Target, a Roadblock/LC7 domain-containing protein from a Thermoplasmatales archaeon: MKSMTKNYKEILRELEMEKGVEGVFIVSRDGLPVYTNIENFHVEVFSAMVATILSSAEIAIDEIKGGVPKFVVIEGKNRKIVVGGAGPDYLIAVVTSPDVEFLDLMQKIGKELGKND

Starting nanobody (VHH), numbered sequentially along the chain: EVQLQASGGGLVQAGGSLRLSCAASGRTSSVLAMAWFRQAPGKEREFVTAIAVYNDRTSYTDSVKGRFTISRDNAKNTVYLEMNSLKPEDTAVYYCATSRFGEVEDLGGEDDMDYWGQGTQVTVSS

Here is the predicted structure of the unmutated complex.
Amino acid sequence: MKSMTKNYKEILRELEMEKGVEGVFIVSRDGLPVYTNIENFHVEVFSAMVATILSSAEIAIDEIKGGVPKFVVIEGKNRKIVVGGAGPDYLIAVVTSPDVEFLDLMQKIGKELGKND
Amino acid sequence: EVQLQASGGGLVQAGGSLRLSCAASGRTSSVLAMAWFRQAPGKEREFVTAIAVYNDRTSYTDSVKGRFTISRDNAKNTVYLEMNSLKPEDTAVYYCATSRFGEVEDLGGEDDMDYWGQGTQVTVSS
């Protein structure tokens, strides 16, 4: 009955090992940190900001009848942040170098956190 | 790196009380939960309780519910374990630990923890 929480932890480990992935975060939809693999990071502020960004993206794409966002991508010069919903209660944010491919793993974690999705 | 300092153990008679504390220091930004485990002689280390740093939700193993209370000081990365109605079966070394997982209902195994304290001995005499 509890195997799905273990499953997302294993997929998180795979995501964290992808070359160029620098940080992985799970955040509640109200902006509280739930998971991070980064030790020298201001996780509180980051978590609140990515939750706000995803919520704003959800409003924006809904306004043009575009459904729900698959991902929000923030590209800086040296890094990017990819934010996606993870079921009704969570989101996932990943910090990477610009050329890293990981969206399949991110979607798998979201499915596990949403239970049966 | 995170350093954990646990204290408060000792010898107490059955039915008595003890309060343990554990302070986390160092790079604590990834500490999303703090937990207590215990190891009785000849047994594997087992989960006792955990508290989430950002919402104070708690989880307890069944054998301590109603007798043990976990709490924390939200400014100091310090967790407390108030142990009441102690039984000889509670005799163990108590370890505090931290986790990068903040969903405390999902914590229970040693593999879920990142850093461990040195432990403090609790001995409950009959």

All structures and effects described here were predicted by a model, and none was measured experimentally.

## Design 1: positions 32, 103 and 112

After the binder replacements Leu32 to Phe, Glu103 to Pro and Asp112 to Thr, the interface was predicted to be less stable. In the starting design, which served as the first parent, Leu32 in CDR1 lay against target Pro33, Val34 and Tyr35. In CDR3, Glu103 hydrogen-bonded to target Tyr90 and Asp112 formed a salt bridge with target Lys9. The new design could not be placed reliably, and no single replacement could be blamed.

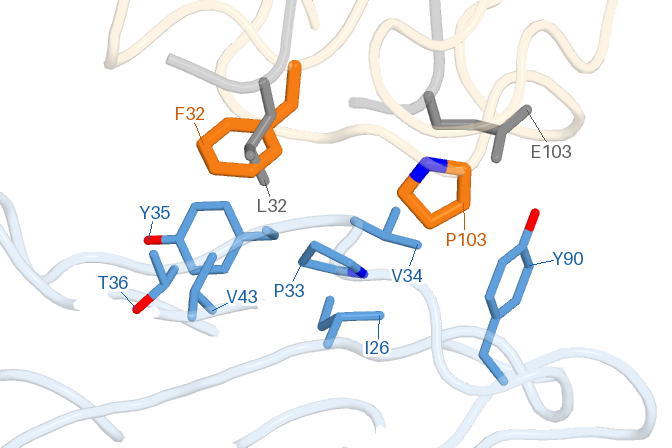
Leu32 to Phe and Glu103 to Pro, with old side chains gray, new ones orange, and target residues including Val34, Tyr35 and Tyr90 blue. Dashes in these pictures mark polar contacts in a single prediction; the text goes by what most predictions agree on, which may be fewer bonds.

## Design 2: positions 55, 102 and 113

Introduced together, Asn55 to Gly, Gly102 to Arg and Met113 to Leu severely impaired predicted binding. Asn55 and Met113 had contributed little contact, but Gly102 in CDR3 had shared a backbone hydrogen bond with target Val34. No dependable pose emerged, perhaps because arginine could not fit where the two backbones met.

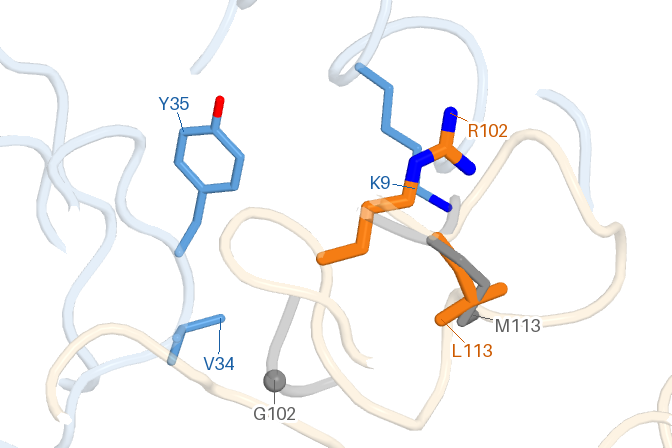
Gly102 to Arg and Met113 to Leu, overlaid on the parent's pose, with target Lys9, Val34 and Tyr35.

## Design 3: position 102

When Gly102 to Ala was modeled, the complex was stabilized. Alanine kept the backbone bond to target Val34 and also packed against that residue, suggesting that its methyl group filled a small space. Binder Arg100 gained a salt bridge to target Glu39, although binder Asp106 lost hydrogen bonds to target Tyr8 and Lys9. This design became the parent.

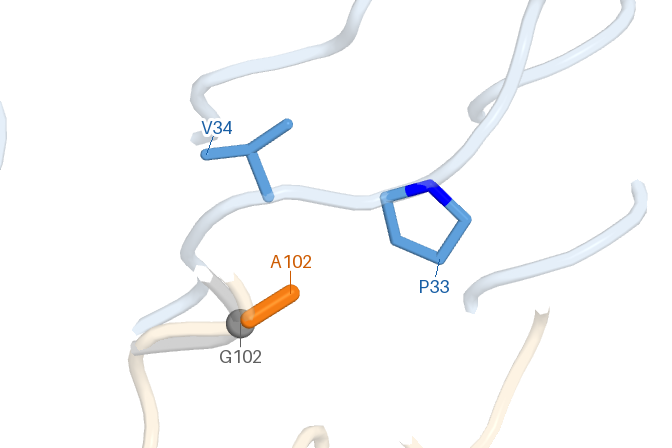
Gly102 to Ala, with target Pro33 and Val34.

## Design 4: position 27

Following Arg27 to Thr in CDR1, the nanobody was expected to bind about as strongly as before. Arginine had rested against target Glu39, whereas threonine hydrogen-bonded to it and touched target Asn40. Binder Ser29 lost its bond to the Glu39 backbone, possibly cancelling the gain. The parent was retained.

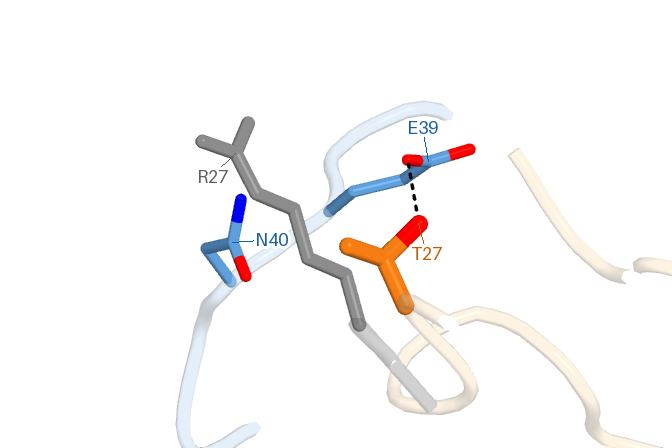
Arg27 to Thr, with target Glu39 and Asn40.

## Design 5: position 54

After Tyr54 to Thr in CDR2, the modeled interface was less stable. Tyrosine had spanned target Pro33, Val43 and Glu44, while threonine reached only Pro33, so this patch seemed to need a large side chain. Binder Asp106 also lost a hydrogen bond to the backbone of target Met4.

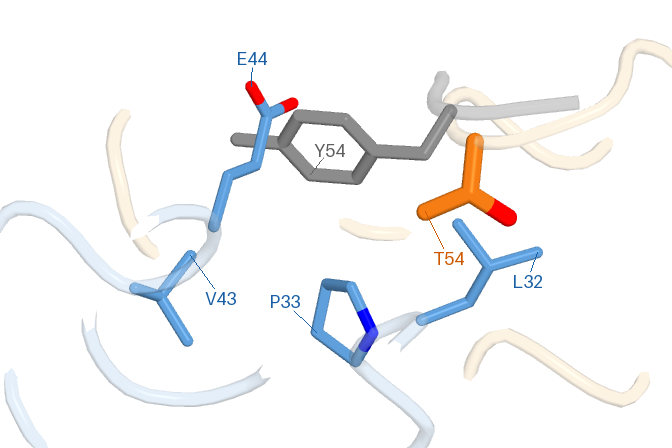
Tyr54 to Thr, with target Pro33, Val43 and Glu44.

## Design 6: positions 55, 101, 103 and 115

In combination, Asn55 to Arg, Phe101 to Met, Glu103 to Leu and Tyr115 to Asn improved predicted binding. Asn55 in CDR2 had only grazed target Leu32. Arginine, long and positively charged, packed against target Met1 and Leu32, hydrogen-bonded to target Ser28 and formed a salt bridge with target Asp30.

In CDR3, Met101 stayed on target Tyr35 while trading the target's Thr5, Lys9 and Leu12 for Met4, Tyr8 and Val34. Leu103 gave up the hydrogen bond to target Tyr90 but placed a nonpolar side chain among target Met1, Met4 and Val34. Asn115 lost the tyrosine's bond to target Glu39. The credit could not be divided, and all four replacements passed into the new parent.

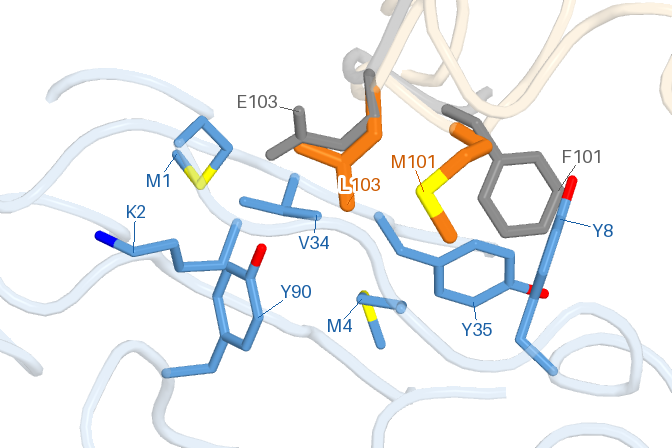
Phe101 to Met and Glu103 to Leu, with target Met1, Met4, Tyr8, Val34, Tyr35 and Tyr90.

## Design 7: position 102

Modeling Ala102 to Leu greatly destabilized the complex. Alanine had fitted against target Val34 beside their backbone hydrogen bond, but with leucine no reliable pose was found. This lone replacement suggested that the site had room for a methyl group and little more.

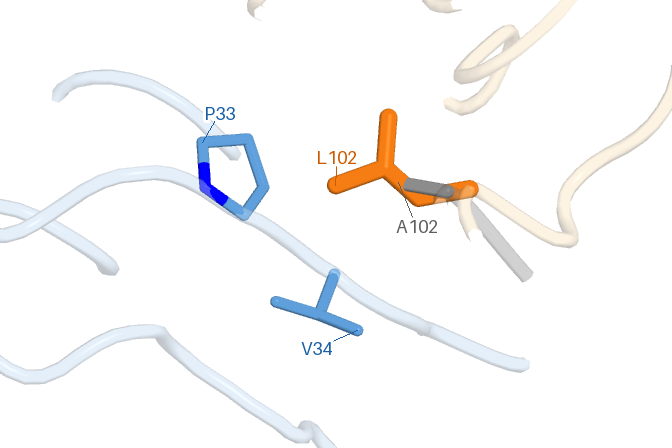
Ala102 to Leu, with target Pro33 and Val34.

## Design 8: position 30

Following Ser30 to Arg in CDR1, predicted binding was weaker. Serine had touched target Thr36 and hydrogen-bonded to target Glu39 through both backbone and side chain. Arginine instead formed a salt bridge with Glu39 and reached target Asn37 and Ile38, while binder Ser29 lost contacts with Glu39. The charge pair apparently did not repay the disrupted hydrogen bonds.

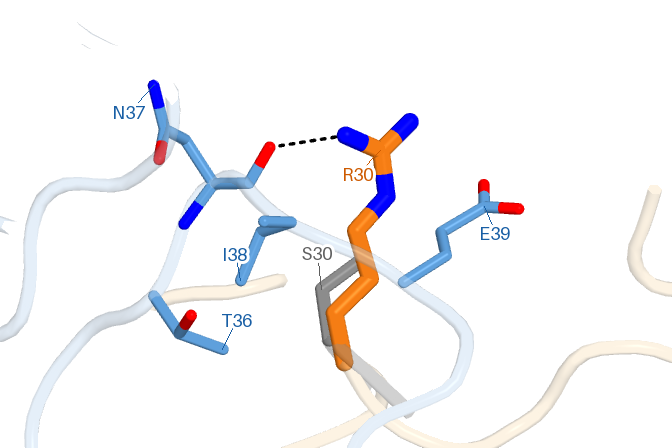
Ser30 to Arg, with target Thr36, Asn37, Ile38 and Glu39.

## Design 9: positions 32, 100 and 112

With Leu32 to Met, Arg100 to Glu and Asp112 to Glu, the computed interface was less stable, and the pose shifted. Met32 lost the leucine's contacts with target Pro33 and Thr36, and Glu100 kept target Tyr35 but lost Thr36 and Asn37. Glu112 picked up target Ser3 and Thr5. Thinner packing along target residues 33 to 37 may have outweighed that gain.

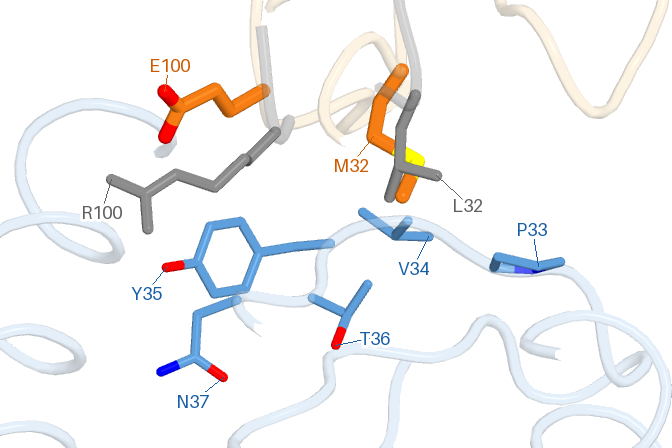
Leu32 to Met and Arg100 to Glu, with target Pro33 through Asn37.

## Design 10: position 114

Introducing Asp114 to Asn in CDR3 had essentially no effect on predicted binding. Neither side chain made lasting contact with the target. Binder Ser29 gained a hydrogen bond to the backbone of target Phe41 without evident benefit, and the parent was kept.

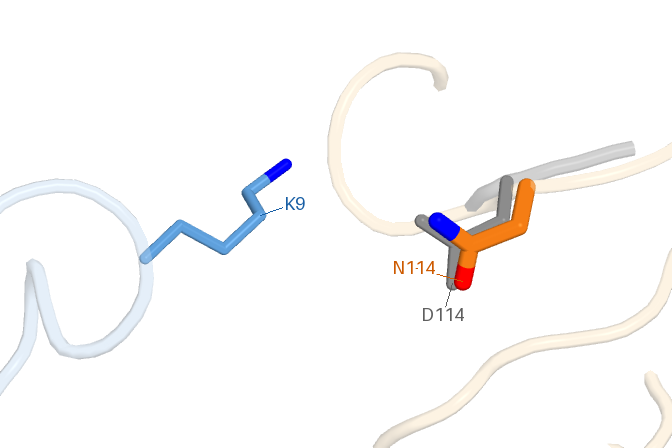
Asp114 to Asn, with target Lys9.

## Design 11: positions 27, 56 and 57

When Arg27 to Thr, Asp56 to Gly and Arg57 to Ser were modeled, the complex became more stable. Thr27 only brushed target Glu39 and Asn40, and the new CDR2 residues at 56 and 57 made no consistent contact. Elsewhere, binder Asp112 gained a salt bridge with target Lys9, while binder Ser29 and Ser30 lost some contacts. These changes did not clearly explain the improvement, and Thr27 alone had been neutral in an earlier parent. All three replacements were carried forward.

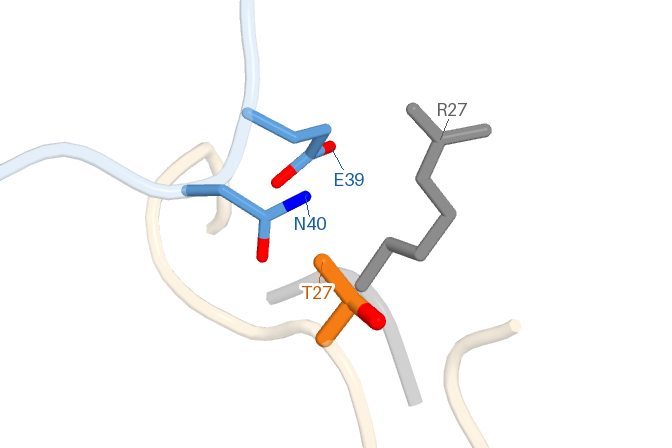
Arg27 to Thr, with target Glu39 and Asn40.

## Design 12: positions 30, 32 and 55

Following Ser30 to Thr, Leu32 to Ala and Arg55 to Ser, the nanobody was predicted to bind more weakly. Thr30 touched target Glu39 without the serine's hydrogen bonds, Ala32 lost nearly all packing on target Pro33 through Tyr35, and Ser55 fell short of target Ser28 and Asp30. Any of these losses could have mattered.

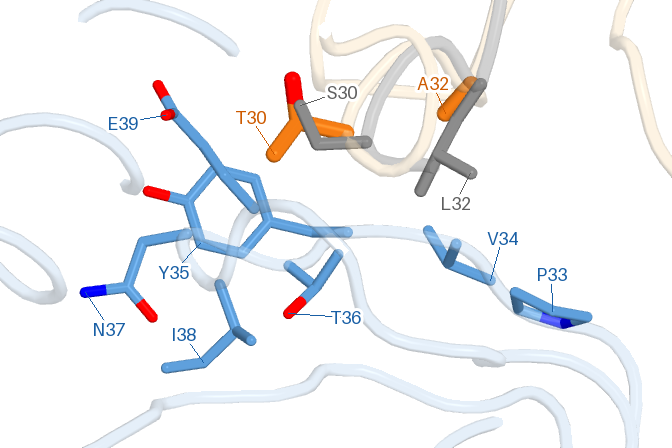
Ser30 to Thr and Leu32 to Ala, with target Pro33 through Glu39.

## Design 13: position 103

After Leu103 to Pro, the predicted interface was less stable. Leucine had contacted target Met1, Met4, Val34 and Tyr90, of which proline kept only Met4 and Val34. The backbone hydrogen bond between binder Arg100 and target Thr36 also disappeared, hinting that the rigid ring altered the loop as well as shortening its reach.

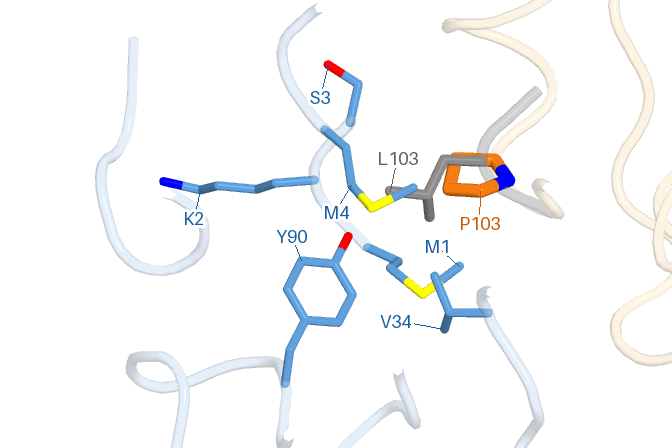
Leu103 to Pro, with target Met1, Met4, Val34 and Tyr90.

## Design 14: position 54

Introduced alone, Tyr54 to Trp left predicted binding about the same. Tryptophan covered target Pro33, Val43 and Glu44 just as tyrosine had. Set beside the threonine result, this suggested that either aromatic could span the patch and that extra bulk added nothing. The parent kept tyrosine.

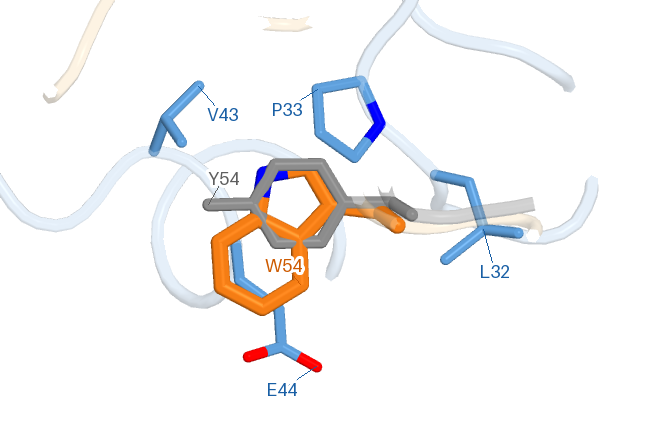
Tyr54 to Trp, with target Pro33, Val43 and Glu44.

## Design 15: positions 27, 53, 55 and 103

When Thr27 to Arg, Val53 to Thr, Arg55 to Gly and Leu103 to Ile were modeled, the complex was destabilized. Ile103 retained the leucine's partners, Arg27 leaned on target Glu39, and position 53 stayed off the interface. Gly55 lost the links to target Met1, Ser28 and Asp30, a likely though unisolated cause. Binder Arg100 also lost its backbone bond to target Thr36.

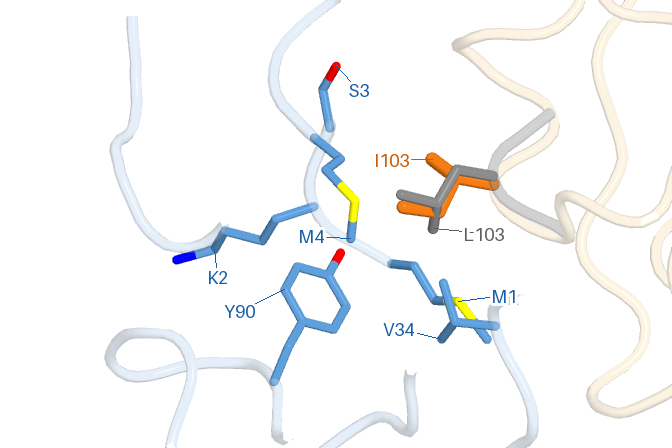
Leu103 to Ile, with target Met1, Met4, Val34 and Tyr90.

## Design 16: positions 27, 55 and 111

Following Thr27 to Arg, Arg55 to Asp and Asp111 to Glu, computed binding was weaker. Glu111 preserved a backbone hydrogen bond to target Lys9, and Arg27 again touched target Glu39. Asp55 lost the bonds to target Ser28 and Asp30, and its short, negative side chain was probably a poor match for that acidic site.

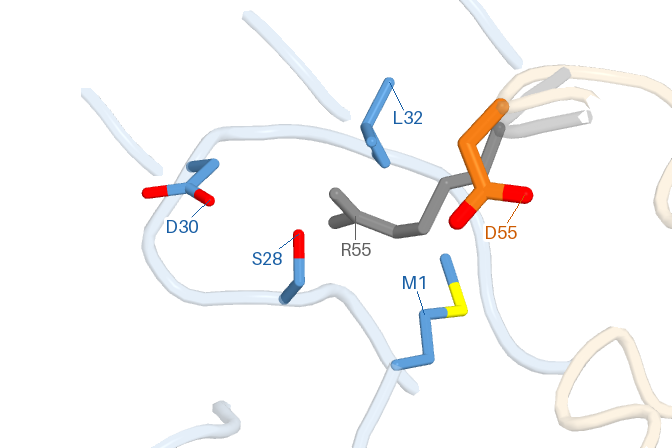
Arg55 to Asp, with target Met1, Ser28, Asp30 and Leu32.

## Design 17: positions 29, 30, 103 and 107

After Ser29 to Asn, Ser30 to Arg, Leu103 to Gln and Leu107 to Phe, the modeled interface lost stability. The serines' hydrogen bonds to target Glu39 gave way to packing and an Arg30 salt bridge, echoing design 8. Gln103 added hydrogen bonds to target Tyr90 and the target Met4 backbone, but Phe107 found no steady partner and binder Asp112 lost its salt bridge with target Lys9. Glutamine's own effect remained unknown.

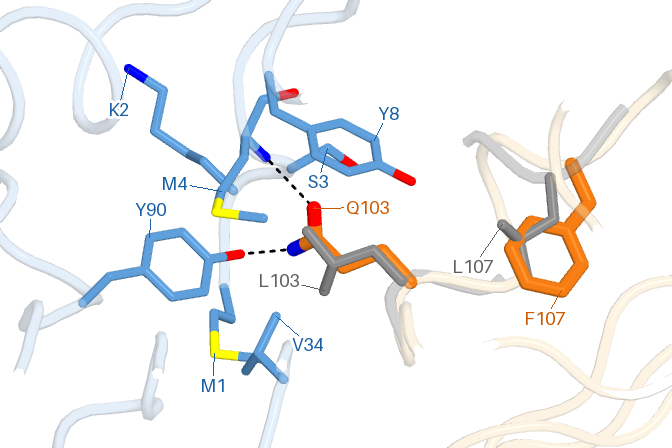
Leu103 to Gln and Leu107 to Phe, with target Ser3, Met4, Tyr8, Val34 and Tyr90.

## Design 18: positions 28, 30, 55 and 102

Together, Thr28 to Tyr, Ser30 to Tyr, Arg55 to Met and Ala102 to Phe sharply impaired predicted binding, leaving no trustworthy pose. Thr28 had hardly met the target, but Ser30 had bonded to target Glu39 and Arg55 to target Asp30. Given the effect of leucine at 102, crowding of phenylalanine against target Val34 may have been enough by itself.

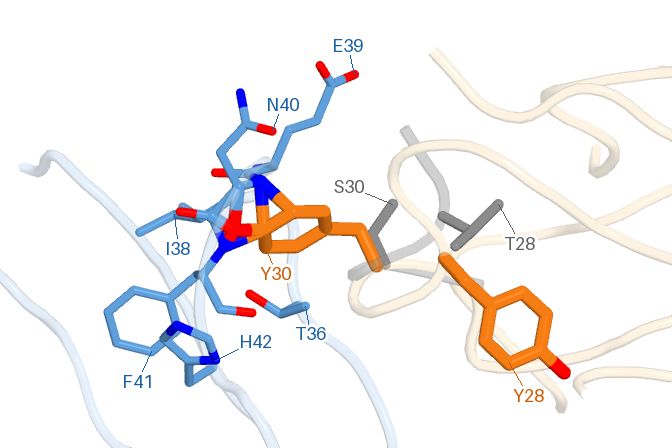
Ser30 to Tyr and Thr28 to Tyr, with target Thr36 and Ile38 through His42.

## The resulting nanobody

Design 11 was the best overall, with far better predicted binding than the start and an interface modeled with moderate confidence. It carried Arg27 to Thr, Asn55 to Arg, Asp56 to Gly, Arg57 to Ser, Phe101 to Met, Gly102 to Ala, Glu103 to Leu and Tyr115 to Asn.

Final sequence: EVQLQASGGGLVQAGGSLRLSCAASGTTSSVLAMAWFRQAPGKEREFVTAIAVYRGSTSYTDSVKGRFTISRDNAKNTVYLEMNSLKPEDTAVYYCATSRMALVEDLGGEDDMDNWGQGTQVTVSS

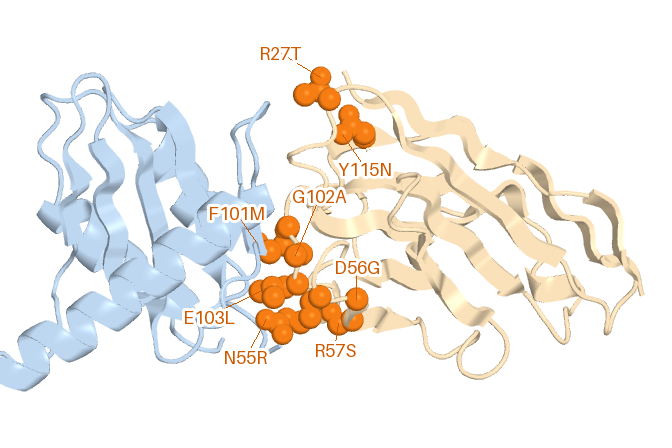
The final complex, with the target pale blue, the binder pale orange and side chains that differ from the start as orange spheres.

## What the predictions favored

The predictions favored a CDR3 lying closely along target Val34 through Thr36, with backbone hydrogen bonds from binder Arg100 and Ala102. The clearest preference was for alanine at 102, which outperformed glycine, while every design with a larger residue there fared far worse. On either side, nonpolar Met101 and Leu103 covered target Met4 and Val34, though they arrived as part of a group. Further along, acidic Asp112 paired with target Lys9.

In CDR2, the models favored an aromatic residue at 54 across target Pro33, Val43 and Glu44, and arginine at 55 reaching target Ser28 and Asp30. Every design that removed this arginine did worse, although each also carried other replacements. In CDR1, the best design kept small hydrogen-bonding serines at 29 and 30 beside target Glu39, and leucine at 32 against target Pro33 through Tyr35.

The predictions argued against bulk at binder position 102, proline at 103, a short side chain at 54 and arginine at 30, and less directly against short or acidic residues at 55.